Mutating a minibinder against staphylococcal immunodominant antigen B

The target is immunodominant antigen B from Staphylococcus, possibly a single domain of it: MQLTFFTKSDSVSKSTFKKAHTSNEIIEDGKLGNNDGTYVKYATNNGFYTAFFDQNDNLMEITIGQ

The starting design is a minibinder of 90 residues: SPIVFRITSKNKKILLLIARAVRSPGKVKAIKESGGAIELVVPESALPELFEAISELLAENPDIDDDDVTLTPEEEEEFEEILEEGEEED

Folding the sequences together gives this model.
């Protein structure tokens, strides 16, 4: 099961997001294909969440899964 | 400044479960959105806790999938009550 959260407004920058999430372990930090942006995958106690950032480093999507 | 997310699902039970999960602490507001979606208004400081809570919710409910699931009339009433609480705090 995977849930997707889409941002509706101007959102948080990648640098600000990473500073706010230092308490969670980064499992993966990479680039999306075709110059679509970047992503950072974080561990939780019960699964994972992945933050997706556009080409301007603004948060566009969060997915949460196991 | 809070971040606003839009969430939708064919499985409406998951939307109710999310609304229940954010109701109690009062930090995150769940607001009704058009098309059967919900909106979460989240303080930046609450993002890690929110995502942890939703991750736990999924782990506690392994039978939930992305199939079409509708709410019973009783569940629909509860869902509306929770969403009205989020709007009234504006």
């Amino acid at each position: 099961m995977q849930l997707t959260f889409f941002t509706k407004s101007d959102s948080v920058s990648k640098s600000t997001f990473k500073k706010a999430h230092t308490s969670n372990e980064i499992i993966e930090d990479g680039k999306l294909g075709n110059n679509d942006g970047t992503y950072v995958k974080y561990a939780t106690n019960n699964g994972f969440y992945t933050a997706f950032f556009d080409q301007n480093d603004n948060l566009m999507e969060i997915t949460i899964g196991q | 400044s809070p971040i606003v997310f839009r969430i939708t699902s064919k499985n409406k039970k998951i939307l109710l479960l999310i609304a229940r999960a954010v109701r109690s602490p009062g930090k995150v507001k769940a607001i009704k959105e058009s098309g059967g979606a919900i909106e979460l208004v989240v303080p930046e400081s609450a993002l890690p806790e929110l995502f942890e809570a939703i991750s736990e919710l999924l782990a506690e409910n392994p039978d939930i999938d992305d199939d079409d699931v509708t709410l019973t009339p009783e569940e629909e009433e509860e869902f509306e009550e929770i969403l009205e609480e989020g709007e009234e705090e504006d």

The site on the target comprises strands bearing Leu3, Phe5, Phe6, Tyr49, Ile62 and Ile64, a helix bearing Phe17 and His21, and loops that include Lys8, Thr44, Asn45 and Asn46. The binder pairs its first strand with the target backbone and lays its second helix across the adjoining surface. All structures and binding changes here are computed predictions, not laboratory measurements.

Each mutant is compared with the reference, the best design so far. Residues belong to the binder unless assigned to the target.

The first mutant combines Arg6Glu and Glu56Asp. Arg6, in the first strand, hydrogen-bonds through its backbone to target Phe6 and lies against target Lys8; Glu56, in the second helix, touches target Asn46. The pair is predicted to improve binding and becomes the reference. Glu6 keeps the backbone pairing and forms a salt bridge with target Lys8, while Glu33 loses its own. Asp56 hydrogen-bonds to target Asn46. Removing a positive charge beside a lysine plausibly helps, but either mutation could be responsible.

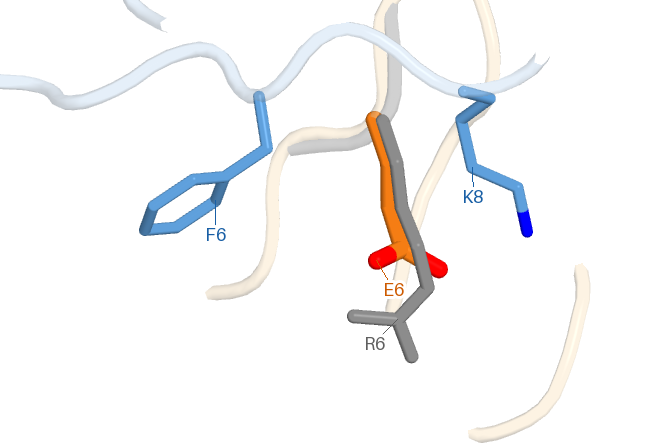
Arg6Glu beside target Phe6 and Lys8, with the old side chain gray, the new one orange and target residues blue. Here and below, any dashes link polar atoms that lie close in one sampled model; only those that persist from model to model count as bonds in the text.

Glu44Leu changes a second-helix residue that rests on target Val12. The mutant scores about level with the reference, which stays. Leucine touches the same valine, so extra hydrophobicity here seems to offer little.

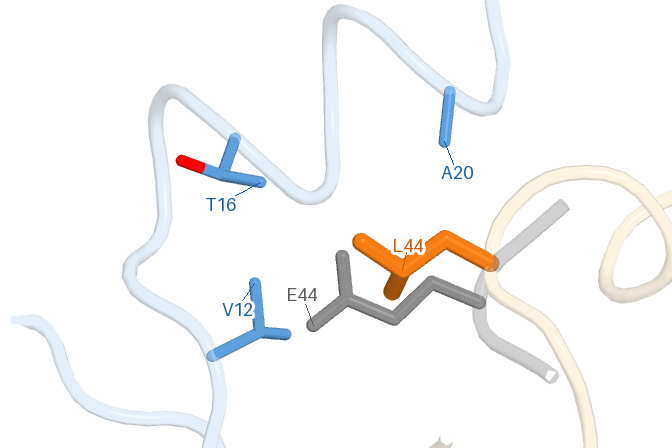
Glu44Leu with target Val12, Thr16 and Ala20.

Next come Ser55Ala and Ile64Leu together. Ser55, in the second helix, touches and hydrogen-bonds to target Thr44, and Ile64, in a loop, contacts target Met1. Predicted binding is stronger, and both mutations are carried forward. Ala55 still meets target Thr44, whereas Leu64 only grazes target Met1. Alanine favors helices and may suit a tight space without needing the hydroxyl, although its contribution is not isolated.

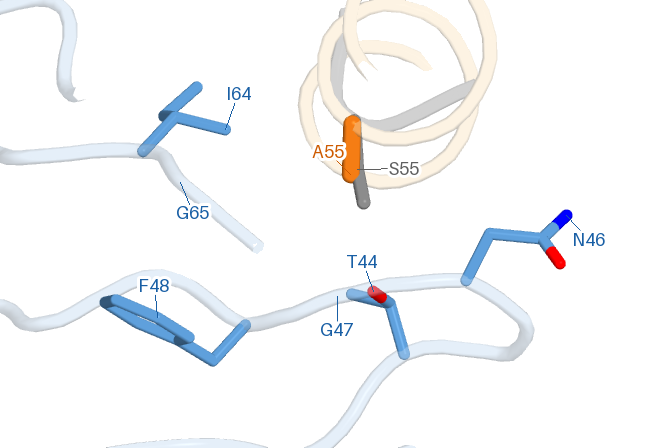
Ser55Ala with target Thr44, Asn46, Gly47 and Ile64.

Glu52Gly removes a second-helix side chain that lies against target Thr44 and Asn45 and hydrogen-bonds to the asparagine's side chain and backbone. The mutant is predicted to bind much more weakly. Glycine makes only glancing contact with target Thr44 and Tyr49. The lost hydrogen bonds probably matter, and glycine may also loosen the helix.

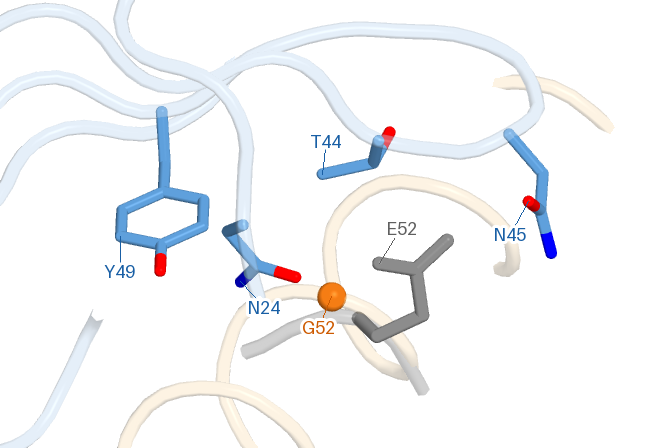
Glu52Gly with target Thr44, Asn45 and Tyr49.

Ala55Leu enlarges the residue facing target Thr44. It scores far below the reference. Leucine also reaches target Asn46, Gly47, Phe48 and Ile64, but Glu52 loses its hydrogen bond to the backbone of target Asn45. The likely explanation is crowding: a side chain can add contacts while displacing its neighbors from theirs.

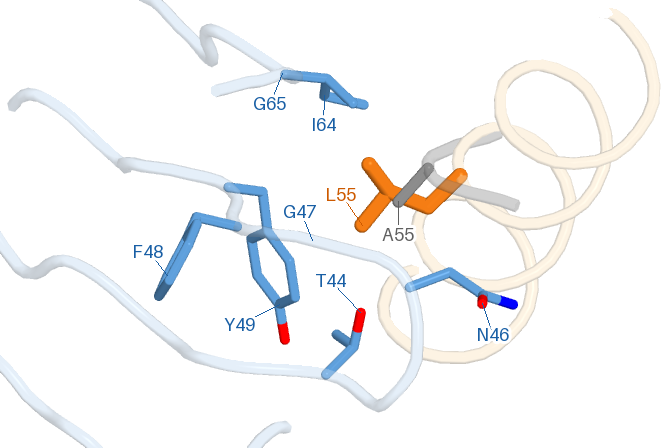
Ala55Leu with target Thr44, Asn46, Gly47, Phe48 and Ile64.

Ile3Trp is paired with Glu52Lys. Ile3, in the first strand, touches target Val12, and Glu52 hydrogen-bonds to target Asn45. The combination is predicted to impair binding severely. Trp3 spreads onto target Thr16, Phe17 and Ala20, while Lys52 retains only contact with target Thr44. Lysine cannot accept hydrogen bonds as glutamate does, which fits the glycine result, though the tryptophan may contribute too.

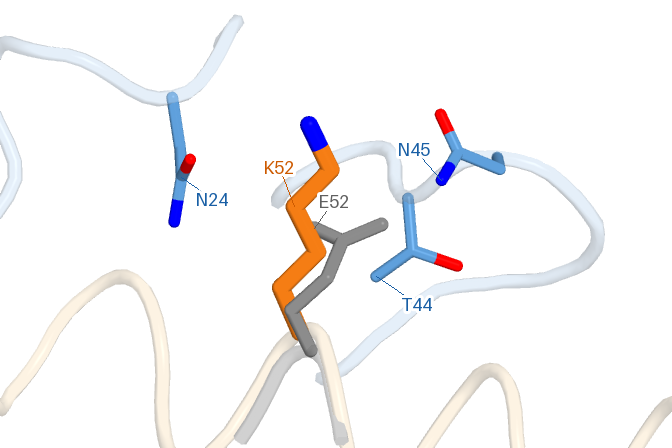
Glu52Lys with target Asn24, Thr44 and Asn45.

Another mutant carries Val4Ile and Pro48Ala. Val4 pairs its backbone with target Lys8 and also contacts target Ser9; Pro48, early in the second helix, rests on target His21. Predicted binding is much weaker. Both replacements keep their partners, and Ile4 adds backbone pairing with target Ser9, so the local contacts do not explain the drop. Phe51 does lose target His21, perhaps because the helix shifts without its rigid proline.

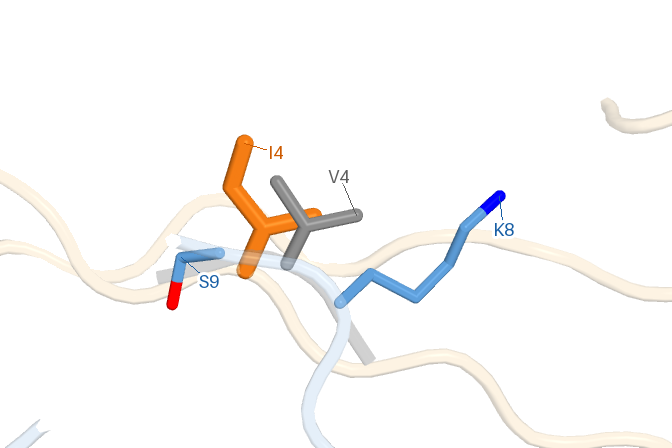
Val4Ile with target Lys8 and Ser9.

Ile7Ala and Ile54Val shorten two hydrophobic residues. Ile7, in the first strand, contacts target Leu3 and Phe5, while Ile54, in the second helix, contacts target Phe5 and Ile64. The mutant is far inferior by the score. Ala7 no longer reaches target Leu3, Val54 keeps its partners, and Glu52 loses its hydrogen bonds to target Asn45. Together the smaller side chains probably underfill the space around target Phe5.

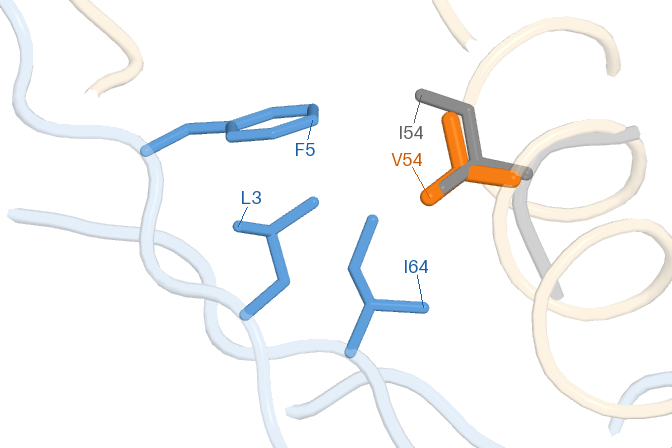
Ile54Val with target Leu3, Phe5 and Ile64.

Pro2Asp alters a first-strand residue that only brushes target Ser9. It is predicted to impair binding. Aspartate is just as peripheral, and although Ile18 loses contact with target Phe5, the contacts offer no clear cause.

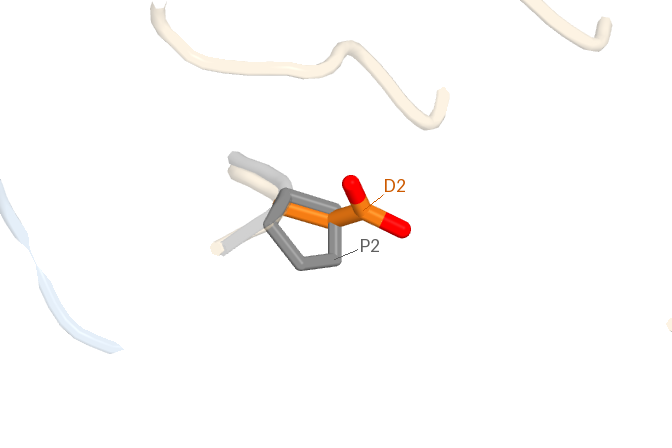
Pro2Asp, with no target residue close enough to be drawn.

Leu47Ser and Leu58Ile both fall in the second helix, where Leu47 skims target His21 and Leu58 sits against target Leu3 and Ile64. This mutant scores below the reference. Ser47 remains marginal, while Ile58 keeps target Leu3 but trades target Ile64 for target Met1. Isoleucine branches nearer the backbone and may fit less well, though the serine could share the cost.

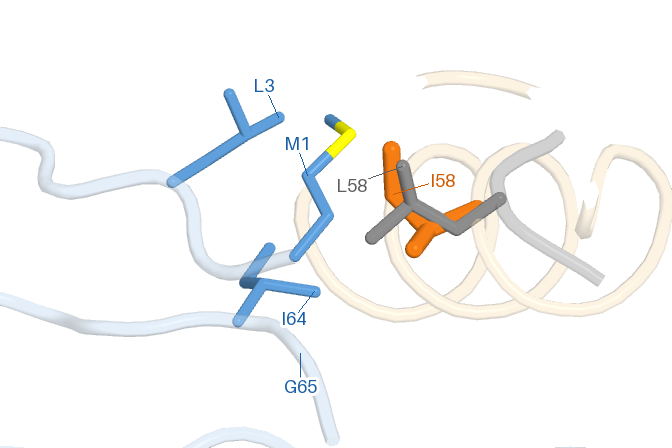
Leu58Ile with target Met1, Leu3 and Ile64.

Ile18Val is combined with Ile54Val. Ile18, in the first helix, touches target Leu3 and Phe5, and Ile54 touches target Phe5 and Ile64. The mutant is predicted to bind more weakly. Val54 again keeps its partners, but Val18 loses target Phe5 and scarcely reaches target Leu3, as does not suffice to maintain the original packing. Thinner coverage of this hydrophobic patch is the probable cause, although neither mutation is isolated.

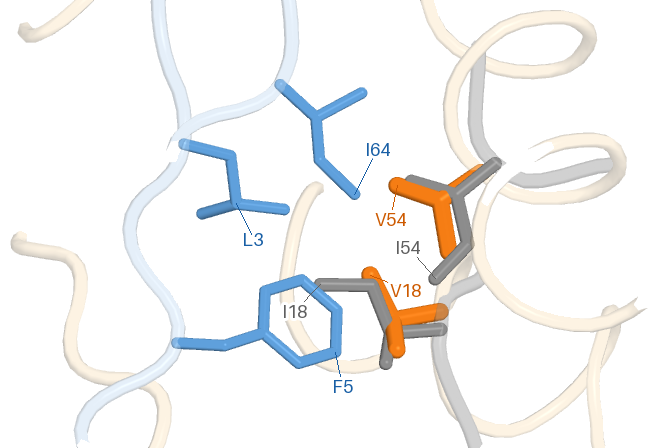
Ile18Val and Ile54Val with target Leu3, Phe5 and Ile64.

Val4Phe puts an aromatic ring on the strand residue that meets target Lys8 and Ser9. The result is inferior by the score. Phe4 preserves backbone pairing with target Lys8 but loses its contacts with target Ser9, including a hydrogen bond. The ring may be too bulky for this polar edge.

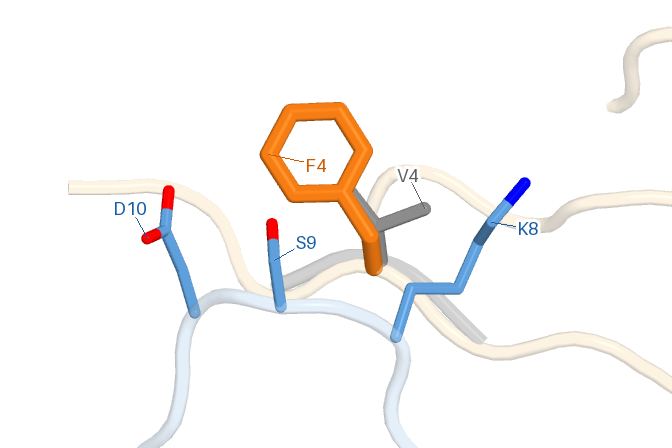
Val4Phe with target Lys8, Ser9 and Asp10.

Ile3Phe comes with Phe51Asp. Ile3 touches target Val12, while Phe51, in the second helix, nestles among target His21, Tyr49, Ile62 and Ile64. Predicted binding is far weaker. Phe3 still meets target Val12. Asp51 hydrogen-bonds to target His21 and touches target Tyr49 but loses both isoleucines. A charge in place of a ring in this largely hydrophobic pocket is the likelier culprit, though an effect of Phe3 cannot be excluded.

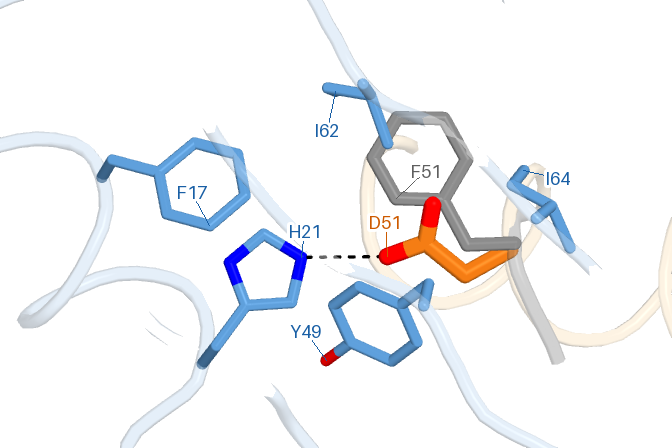
Phe51Asp with target Phe17, His21, Tyr49, Ile62 and Ile64.

Ile3Val trims the residue lying against target Val12. The mutant is predicted to bind more tightly and becomes the reference. Valine hardly touches target Val12, and the salt bridge from Glu6 to target Lys8 disappears, so that bridge seems dispensable. The contacts do not explain the gain; a compact residue may simply let the strand settle better.

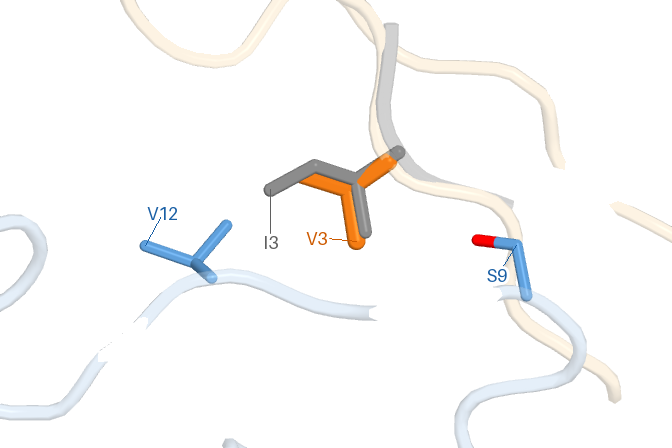
Ile3Val with target Ser9 and Val12.

Thr8Arg is tested alongside Glu52Gly. Thr8, in the first strand, has no lasting target contact, whereas Glu52 hydrogen-bonds to target Asn45. The mutant scores far below the new reference. Arg8 finds no stable partner, and Gly52 again forfeits the hydrogen bonds. Given its earlier effect alone, the glycine is probably enough to account for the drop.

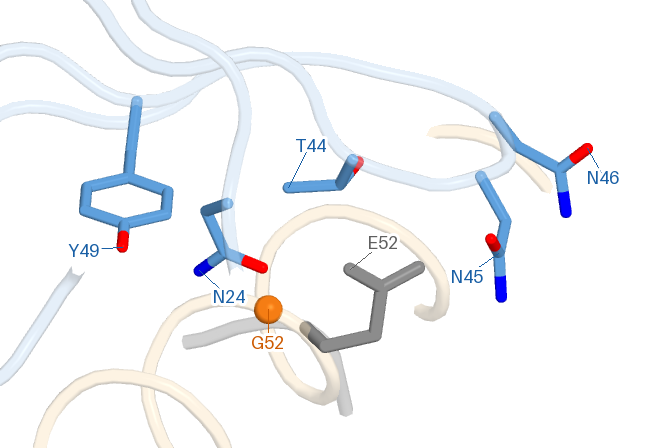
Glu52Gly with target Thr44, Asn45, Asn46 and Tyr49.

Pro48Ser and Asn61Arg change the proline on target His21 and a loop residue with no persistent target contact. They are predicted to impair binding greatly. Arg61 also stays unengaged. Ser48 hydrogen-bonds to target Ala20 and His21, yet Ile18 loses target Leu3 and Phe5. As with alanine at position 48, losing the proline may disturb the helix, but both tests include a second mutation.

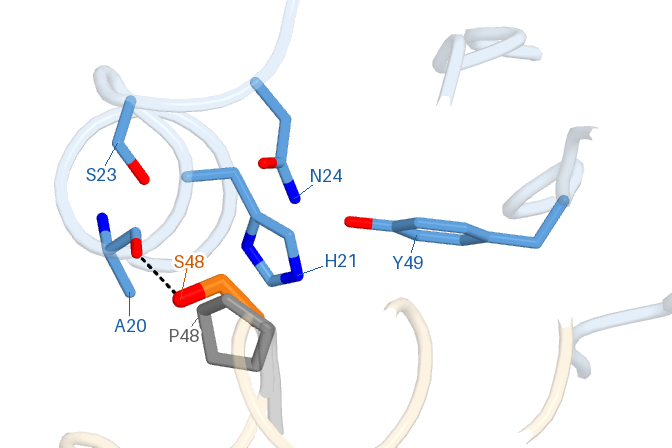
Pro48Ser with target Ala20, His21 and Asn24.

Leu58Ile is paired with Asp67Pro. Leu58 contacts target Leu3 and Ile64, and Asp67 lies in a loop without a regular target partner. Predicted binding is weaker. Ile58 keeps both partners this time and adds target Met1, while Pro67 gains none. Lost contacts therefore do not explain the result; isoleucine's shape or a stiffened loop might.

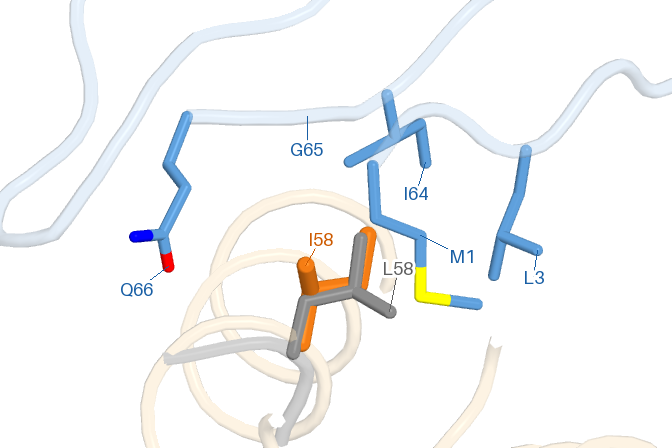
Leu58Ile with target Met1, Leu3, Ile64 and Gln66.

The best design overall carries Ile3Val, Arg6Glu, Ser55Ala, Glu56Asp and Ile64Leu. It scores far above the starting design and has a confidently predicted interface. Its sequence is: SPVVFEITSKNKKILLLIARAVRSPGKVKAIKESGGAIELVVPESALPELFEAIADLLAENPDLDDDDVTLTPEEEEEFEEILEEGEEED

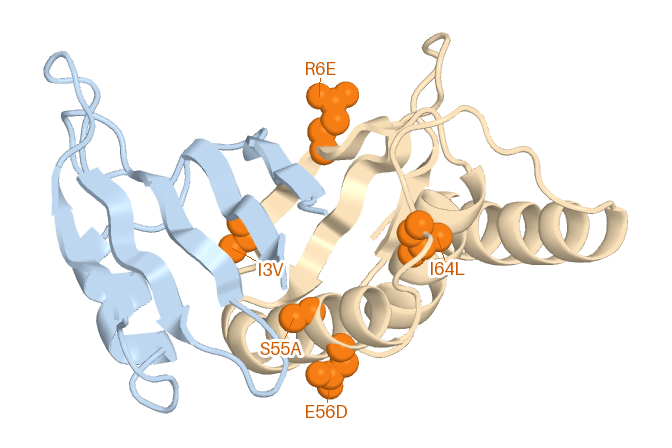
The final complex, with the target pale blue, the binder pale orange and side chains that differ from the start as orange spheres.

Against this target, the predictions favor a binder strand whose backbone pairs with target Phe6 and Lys8, with compact valines at positions 3 and 4 and acidic residues, Glu6 and Glu39, near the lysine. They also favor a well-filled hydrophobic layer over target Leu3, Phe5, Ile62 and Ile64, supplied by binder Phe5, Ile7, Ile18, Phe51, Ile54 and Leu58. Much of the evidence for that layer comes from double mutants, and binder Phe5 itself is untested.

Along the second helix, the preferred arrangement is Pro48 against target His21, an aromatic ring at 51, Glu52 hydrogen-bonded to target Asn45, a small residue at 55 facing target Thr44, and Asp56 beside target Asn46. The clearest things to avoid are glycine at 52, bulk at 55 or 4, and aspartate at 2. With less certainty, the predictions also disfavor a charge at 51, replacing Pro48 and shortening the hydrophobic side chains. Extra contacts alone do not bring stronger predicted binding, particularly when they come at the expense of existing ones.